# Fitting a nanobody to a charged, helical surface

How can a binder grip a surface where charged side chains crowd around hydrophobic ones? Covering nonpolar atoms favors association, but charges stripped of water need new partners. This is the problem posed by a mostly helical site on the DNA polymerase III gamma subunit domain-containing protein from Candidatus Nealsonbacteria bacterium CG23_combo_of_CG06-09_8_20_14_all_36_125.

Target: MELVSKFCDFLCQKKASEAINFLNEITEKGSDLQEFAKILINYLRQALILRLSGLSAKEAENPLITGLTKEEFQKLEKQAFAFTEGELRNILNLFLEAENKMKYSPIPQLPLELAIIESCGIT

Starting nanobody: QVQLVESGGGLVQVGGSLRLSCVVSGSDFSLSNVGWYRQAPGKRREMVADIRPYDVTFYAGSVKGRFTISRDNAKKTSYLQMNNVKPEDTGVYYCRLEKYGDYWGQGTQVTVSS

Structure prediction before any mutation:
């Protein structure tokens, strides 16, 4: 959760190079990129749900957004509103495709790197 | 509830500058999208500039390089600096705040005279 939240800060700020470097750092520290991608996809899904629902701080009770502390929810909220609904939908689709391609990539991080570049190019 | 008050509109000469302000109350300003829109007579309201959390900004092509949007989270205020104004910039300028809904100010008139 904390790694995925920090990664999303780079996406919100359109800092593609920093996001790619972050993937390299977590890989060098032994993190599982496949698991990271799955957690990221769920995080982006929660951001999209938050954006669609239009709900406020009461959303700690939302059954589709669970397991977050108050601080984690506030961070997710800030990140979700850094994008439009349409941008979030596009970004989520990019990372879904990337996660699926990682299974067959000779360079495991490459599908994620391409998704980062495209996500940061969306305006 | 949420209130937006625009100010700074008025008469400005072609090529001149004007700074619009939008003071927001009743909302968590720092986590909101704040935008400036304008409407000329007989036209639809159009986006001029937008500033989002993380201070990422967007501009309409017609104002890019001439207008600058900013905000001061401590004052809960958004600014639109309008430089090198043109006759086509004439219209009513509206502040928009978006977070769990759309909120609009009453607008401020900008008139560019030759």
């Amino acid at each position: 959760m904390e790694l995925v939240s920090k990664f999303c800060d780079f996406l919100c700020q359109k800092k593609a190079s920093e996001a790619i470097n972050f993937l390299n750092e977590i890989t060098e520290k032994g993190s599982d990129l496949q698991e990271f991608a799955k957690i990221l996809i769920n995080y982006l899904r929660q951001a999209l749900i938050l954006r669609l629902s239009g709900l406020s701080a009461k959303e700690a009770e939302n059954p589709l957004i669970t397991g977050l502390t108050k601080e984690e929810f506030q961070k997710l909220e800030k990140q979700a509103f850094a994008f439009t609904e349409g941008e979030l939908r596009n970004i989520l689709n990019l990372f879904l495709e990337a996660e699926n391609k990682m299974k067959y990539s000779p360079i495991p991080q490459l599908p994620l790197e391409l998704a980062i570049i495209e996500s940061c190019g969306i305006t | 509830q949420v209130q937006l008050v625009e100010s700074g509109g008025g008469l400005v000469q072609v090529g001149g500058s004007l700074r619009l302000s939008c003071v927001v109350s009743g909302s968590d300003f720092s986590l909101s999208n704040v935008g400036w829109y304008r409407q000329a007579p007989g036209k639809r309201r159009e986006m001029v500039a937008d500033i989002r959390p993380y201070d990422v900004t967007f501009y309409a092509g017609s104002v890019k390089g001439r207008f600058t949007i900013s905000r001061d989270n401590a004052k809960k205020t958004s600014y639109l600096q309008m430089n090198n104004v043109k006759p086509e910039d004439t219209g009513v300028y509206y502040c928009r705040l978006e977070k769990y809904g759309d909120y609009w100010g009453q607008g401020t008139q900008v008139t560019v005279s030759s």

All structures and binding effects here are computed, and none has been tested experimentally. Numbering is sequential along each chain and follows no antibody scheme. Every substitution is in the binder, and each mutant is built from and compared with the incumbent, the best design so far.

## Y54M

Problem: What does Y54M, in CDR2, do to binding?

Solution: It is predicted to be severely damaging. The incumbent's Y54 hydrogen-bonds to target D9 and rests against D9, C12, Q13, K78, Q79 and A82. Methionine lacks both ring and hydroxyl, which may explain why the mutant cannot be placed reliably.

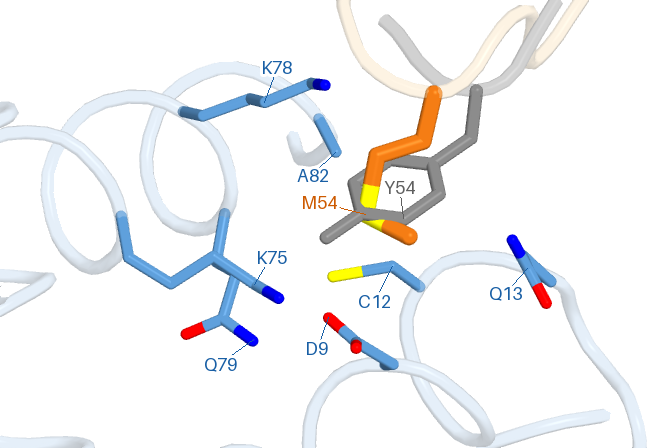
Y54M near target D9, C12 and Q13, with the old side chain gray, the new one orange and target residues blue. In every panel, a dashed line is a polar contact in that particular model; the description keeps to bonds found in a majority of the models.

## Y54E

Problem: How does Y54E compare with the incumbent?

Solution: Predicted binding is far weaker, with no dependable bound structure. Glutamate gives up the aromatic surface and could repel target D9, the hydroxyl's former partner.

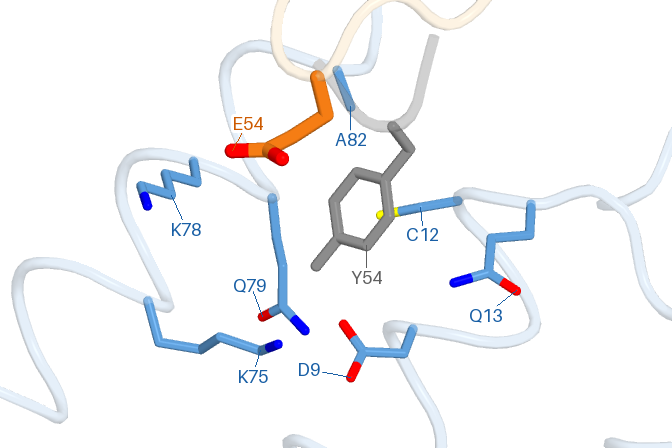
Y54E beside target D9, Q13 and K78.

## Y54T

Problem: What follows from Y54T?

Solution: This mutant is predicted to bind much worse, and its placement is uncertain. Threonine has a hydroxyl but is probably too short to span tyrosine's patch and reach target D9. Y54 stays.

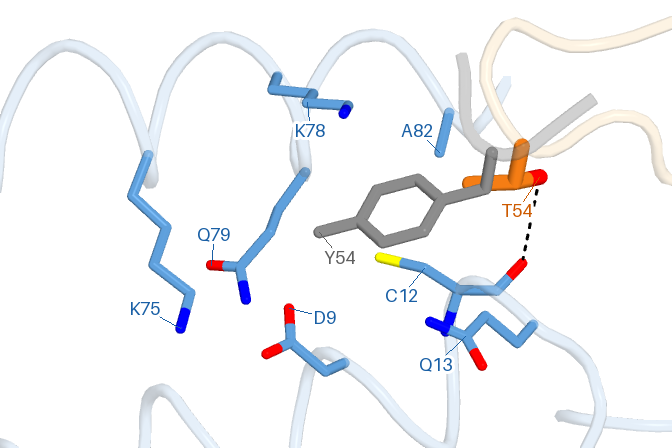
Y54T with target D9, C12 and A82.

## N33S and R52K

Problem: What happens when N33S in CDR1 accompanies R52K in CDR2?

Solution: The pair is predicted to diminish binding and is dropped. Binder N33 only grazes target R51 and F81, whereas R52 touches target A82, hydrogen-bonds to its backbone and forms a salt bridge with E87. Lysine may not reproduce arginine's geometry, but the complex is poorly defined and neither substitution can be singled out.

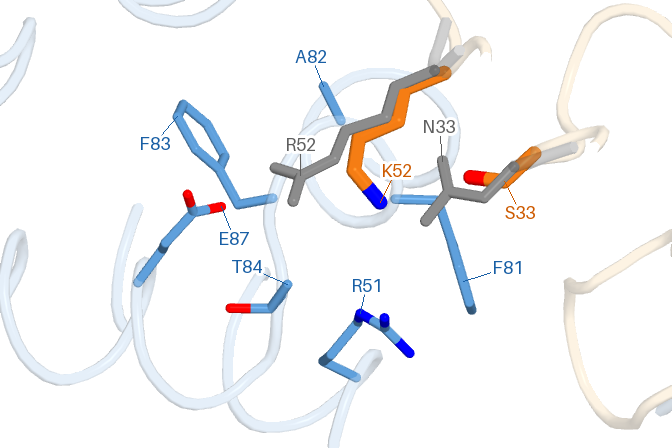
N33S and R52K near target F81, A82 and E87.

## E98Q

Problem: How does E98Q, in CDR3, fare?

Solution: It is predicted to be tolerated, with no gain, so the incumbent stands. The salt bridge to target R51 disappears and glutamine finds no stable partner, suggesting that this bridge contributes little as built.

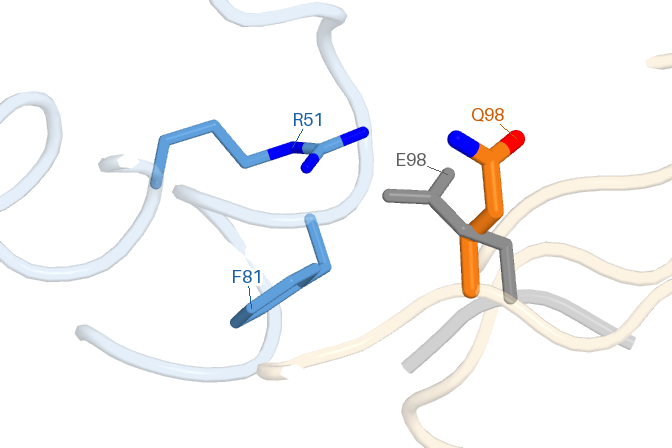
E98Q alongside target R51 and F81.

## N33E

Problem: What is the effect of N33E?

Solution: Predicted binding is weaker, and N33 stays. Asparagine's faint contact with target R51 and F81 does not explain the loss, and the mutant yields no trustworthy complex to inspect.

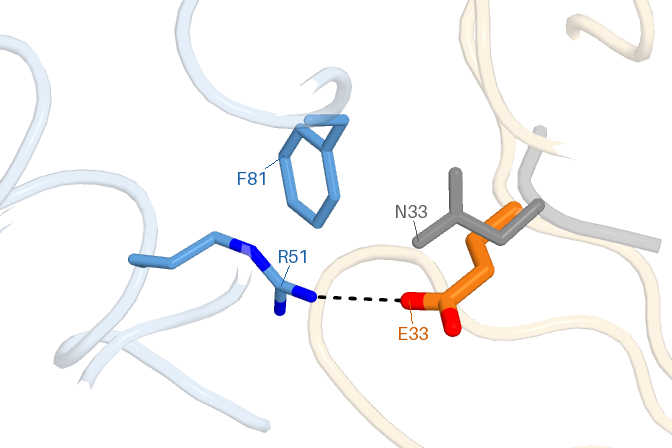
N33E with target R51 and F81.

## P53E

Problem: How does binding respond to P53E in CDR2?

Solution: Predicted binding is essentially unchanged, and proline is retained. Proline leans on target F81; glutamate also touches K78 and A82 and makes a backbone-to-backbone hydrogen bond with F81. Binder K99, however, loses its packing and salt bridge with target E77, perhaps cancelling the gain.

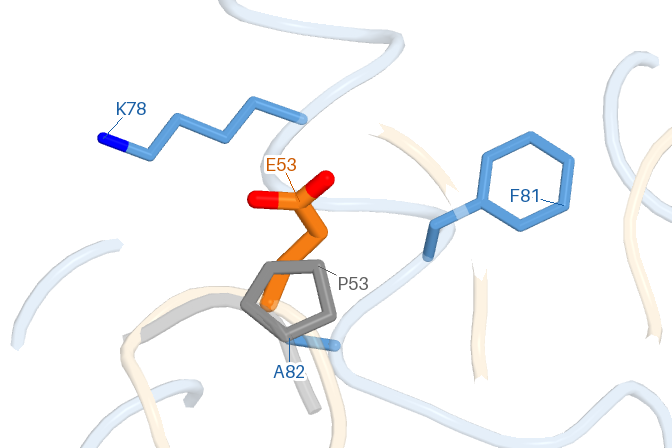
P53E beside target K78, F81 and A82.

## Y100I

Problem: What does Y100I do in CDR3?

Solution: It is predicted to diminish binding sharply. The incumbent's Y100 lies against target L50, G54, S56, E77 and F81 and hydrogen-bonds to E77. Isoleucine offers neither a flat ring nor a hydroxyl, a plausible reason why no reliable complex emerges.

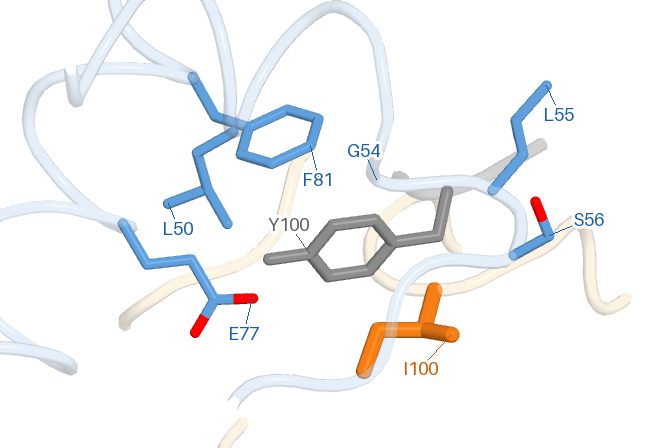
Y100I among target L50, G54, E77 and F81.

## Y100L

Problem: Where does Y100L stand against the incumbent?

Solution: It is predicted to bind far worse, with its position on the target unresolved. Leucine branches differently from isoleucine but has the same deficits, so hydrophobicity alone seems insufficient. Y100 remains.

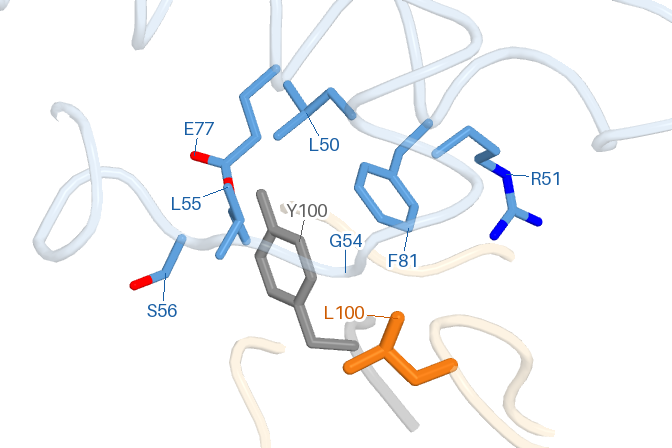
Y100L near target L50, E77 and F81.

## E98F and K99R

Problem: What comes of combining E98F and K99R in CDR3?

Solution: Together they are predicted to be highly damaging and are discarded. Originally, binder E98 pairs with target R51, while K99 pairs with E77 and touches F81. Since E98Q tolerates losing the charge, phenylalanine's bulk or arginine's shape may be responsible, but the uncertain structure cannot distinguish them.

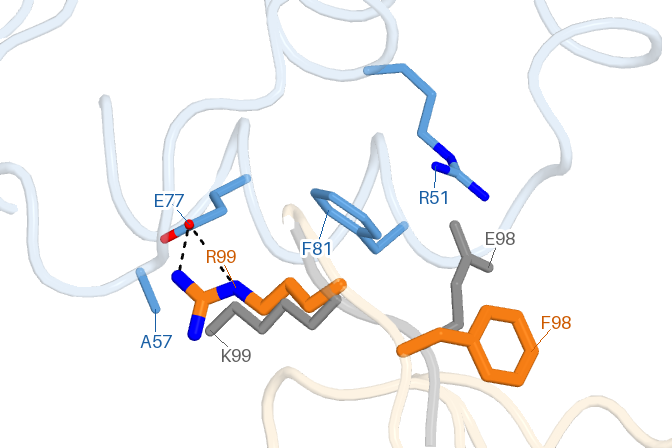
E98F and K99R with target R51, E77 and F81.

## F58H and K99Y

Problem: How do F58H in CDR2 and K99Y in CDR3 perform together?

Solution: They are predicted to boost binding, and this mutant becomes the incumbent. Where phenylalanine only brushes target T123, histidine packs against it and hydrogen-bonds to its backbone. Y99 trades lysine's salt bridge for hydrogen bonds to target K58 and E77 while still touching F81, and binder Y100 gains contact with target K58. Rings with polar groups plausibly suit this mixed surface, though the credit cannot be divided.

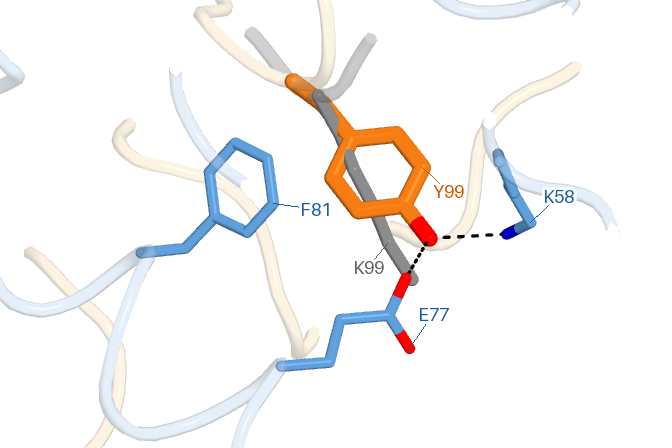
K99Y beside target K58, E77 and F81.

## E98D

Problem: What does E98D do to the incumbent?

Solution: It is predicted to be advantageous and is carried forward. Both acids form a salt bridge with target R51, so the contacts do not explain the gain. Aspartate, shorter by a methylene, may hold the pairing with less conformational cost.

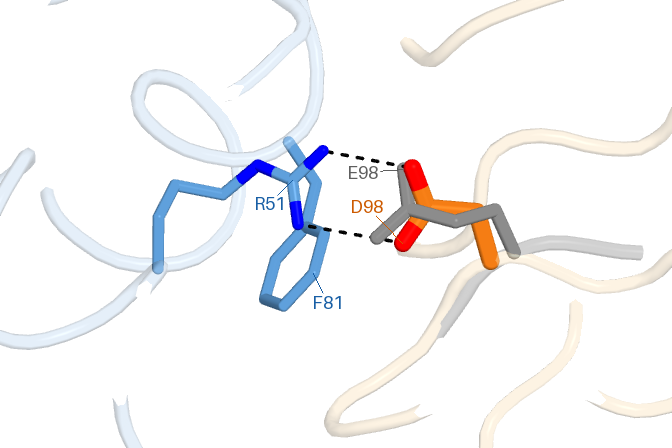
E98D near target R51 and F81.

## L31T and N33I

Problem: What results from L31T with N33I, both in CDR1?

Solution: Predicted binding is stronger, and both substitutions join the incumbent. Leucine rests on target E77 and K78, whereas threonine only skims these and F81. Isoleucine replaces asparagine's marginal touch on F81 with packing against target T84. Elsewhere, binder Y99 gains packing on target E77, while R52 loses packing on A82 and Y54 on Q79. The new nonpolar contact may help, but neither substitution is tested alone.

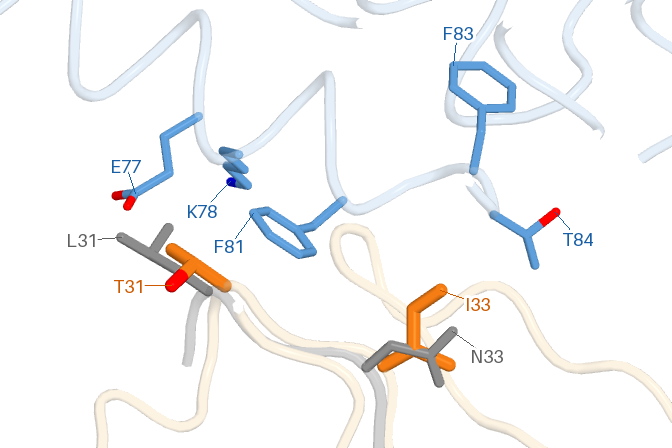
L31T and N33I with target E77, K78, F81 and T84.

## Y100T

Problem: How does Y100T affect the incumbent?

Solution: The mutant is predicted to bind worse and is set aside. By now binder Y100 covers target L50, S53, G54, L55, K58, E77 and F81, still hydrogen-bonding to E77. Threonine reaches only G54, L55 and S56. Binder Y99 picks up target S56, apparently too little to compensate.

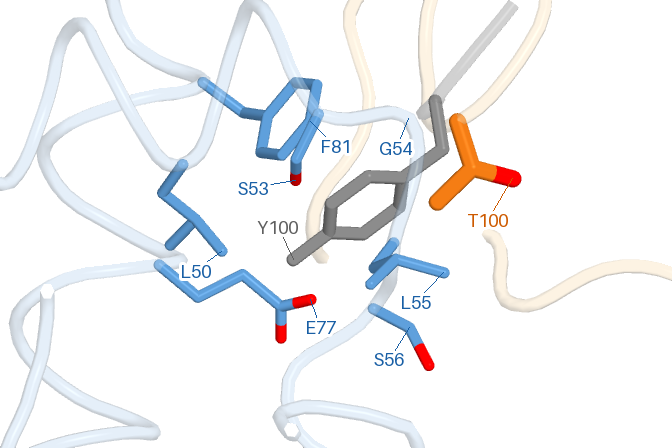
Y100T among target G54, L55, S56 and E77.

## T31I and Y54D

Problem: What is the outcome of T31I in CDR1 with Y54D in CDR2?

Solution: Predicted binding is much weaker, no convincing complex forms, and the incumbent stays. Binder T31 has only glancing contacts, while Y54D removes the ring and the hydrogen bond to target D9. Earlier Y54 mutants make that the likelier cause, although T31I may contribute.

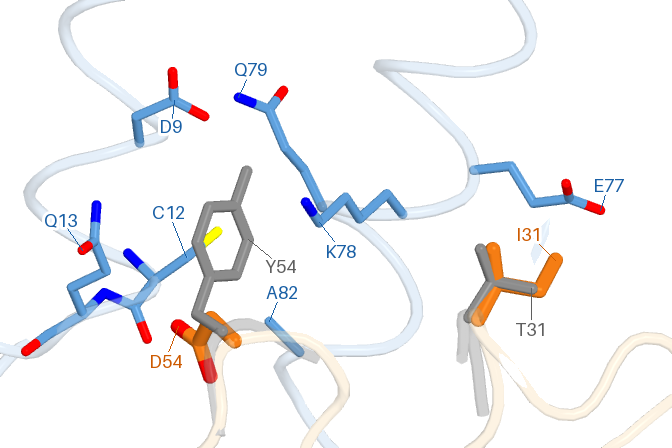
T31I and Y54D laid onto the earlier design's pose, near target D9, Q13 and K78.

## Y100D

Problem: How does Y100D fare?

Solution: It is predicted to be very damaging, and Y100 is kept. Of tyrosine's broad footprint, aspartate retains only target G54. It loses the hydrogen bond to target E77 and may also repel that acid.

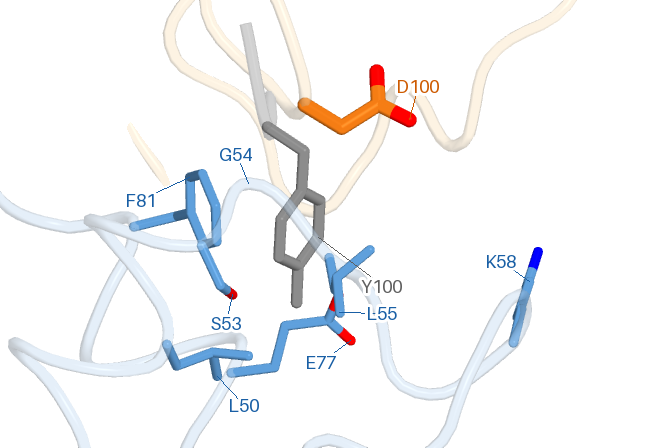
Y100D with target L50, G54, E77 and F81.

## The resulting design

The best design carries L31T, N33I, F58H, E98D and K99Y. It is predicted to bind far better than the starting nanobody, with a confidently modeled interface.

Final nanobody: QVQLVESGGGLVQVGGSLRLSCVVSGSDFSTSIVGWYRQAPGKRREMVADIRPYDVTHYAGSVKGRFTISRDNAKKTSYLQMNNVKPEDTGVYYCRLDYYGDYWGQGTQVTVSS

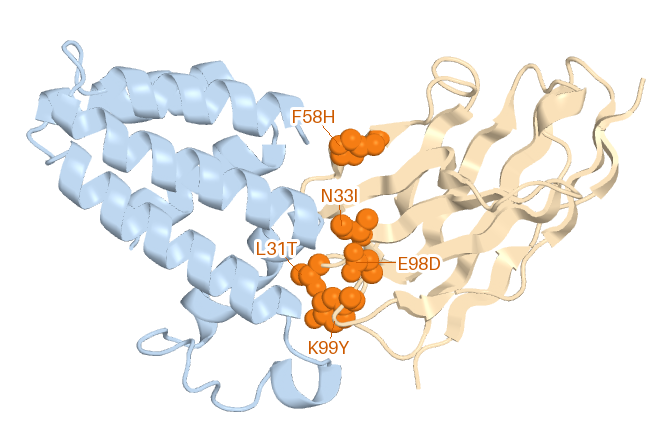
The whole final complex, with the target pale blue, the binder pale orange and side chains that differ from the start as orange spheres.

## What this target wants

The predictions favor tyrosines at binder positions 54 and 100, each combining broad packing with a hydrogen bond to a target acid, D9 and E77 respectively. They also favor aspartate at 98, opposite target R51.

Other preferences rest on paired substitutions: tyrosine at binder 99 for target K58, E77 and F81, isoleucine at 33 against T84, threonine at 31, and histidine at 58. In the final model that histidine engages target K14 instead of T123, so its partner is less certain. Binder R52 keeps its links to target E87 and the A82 backbone, while binder D28 pairs with target K58.

The predictions argue against aliphatic, small or acidic replacements for Y54 and Y100, against glutamate at binder 33, and against the pairs N33S with R52K and E98F with K99R.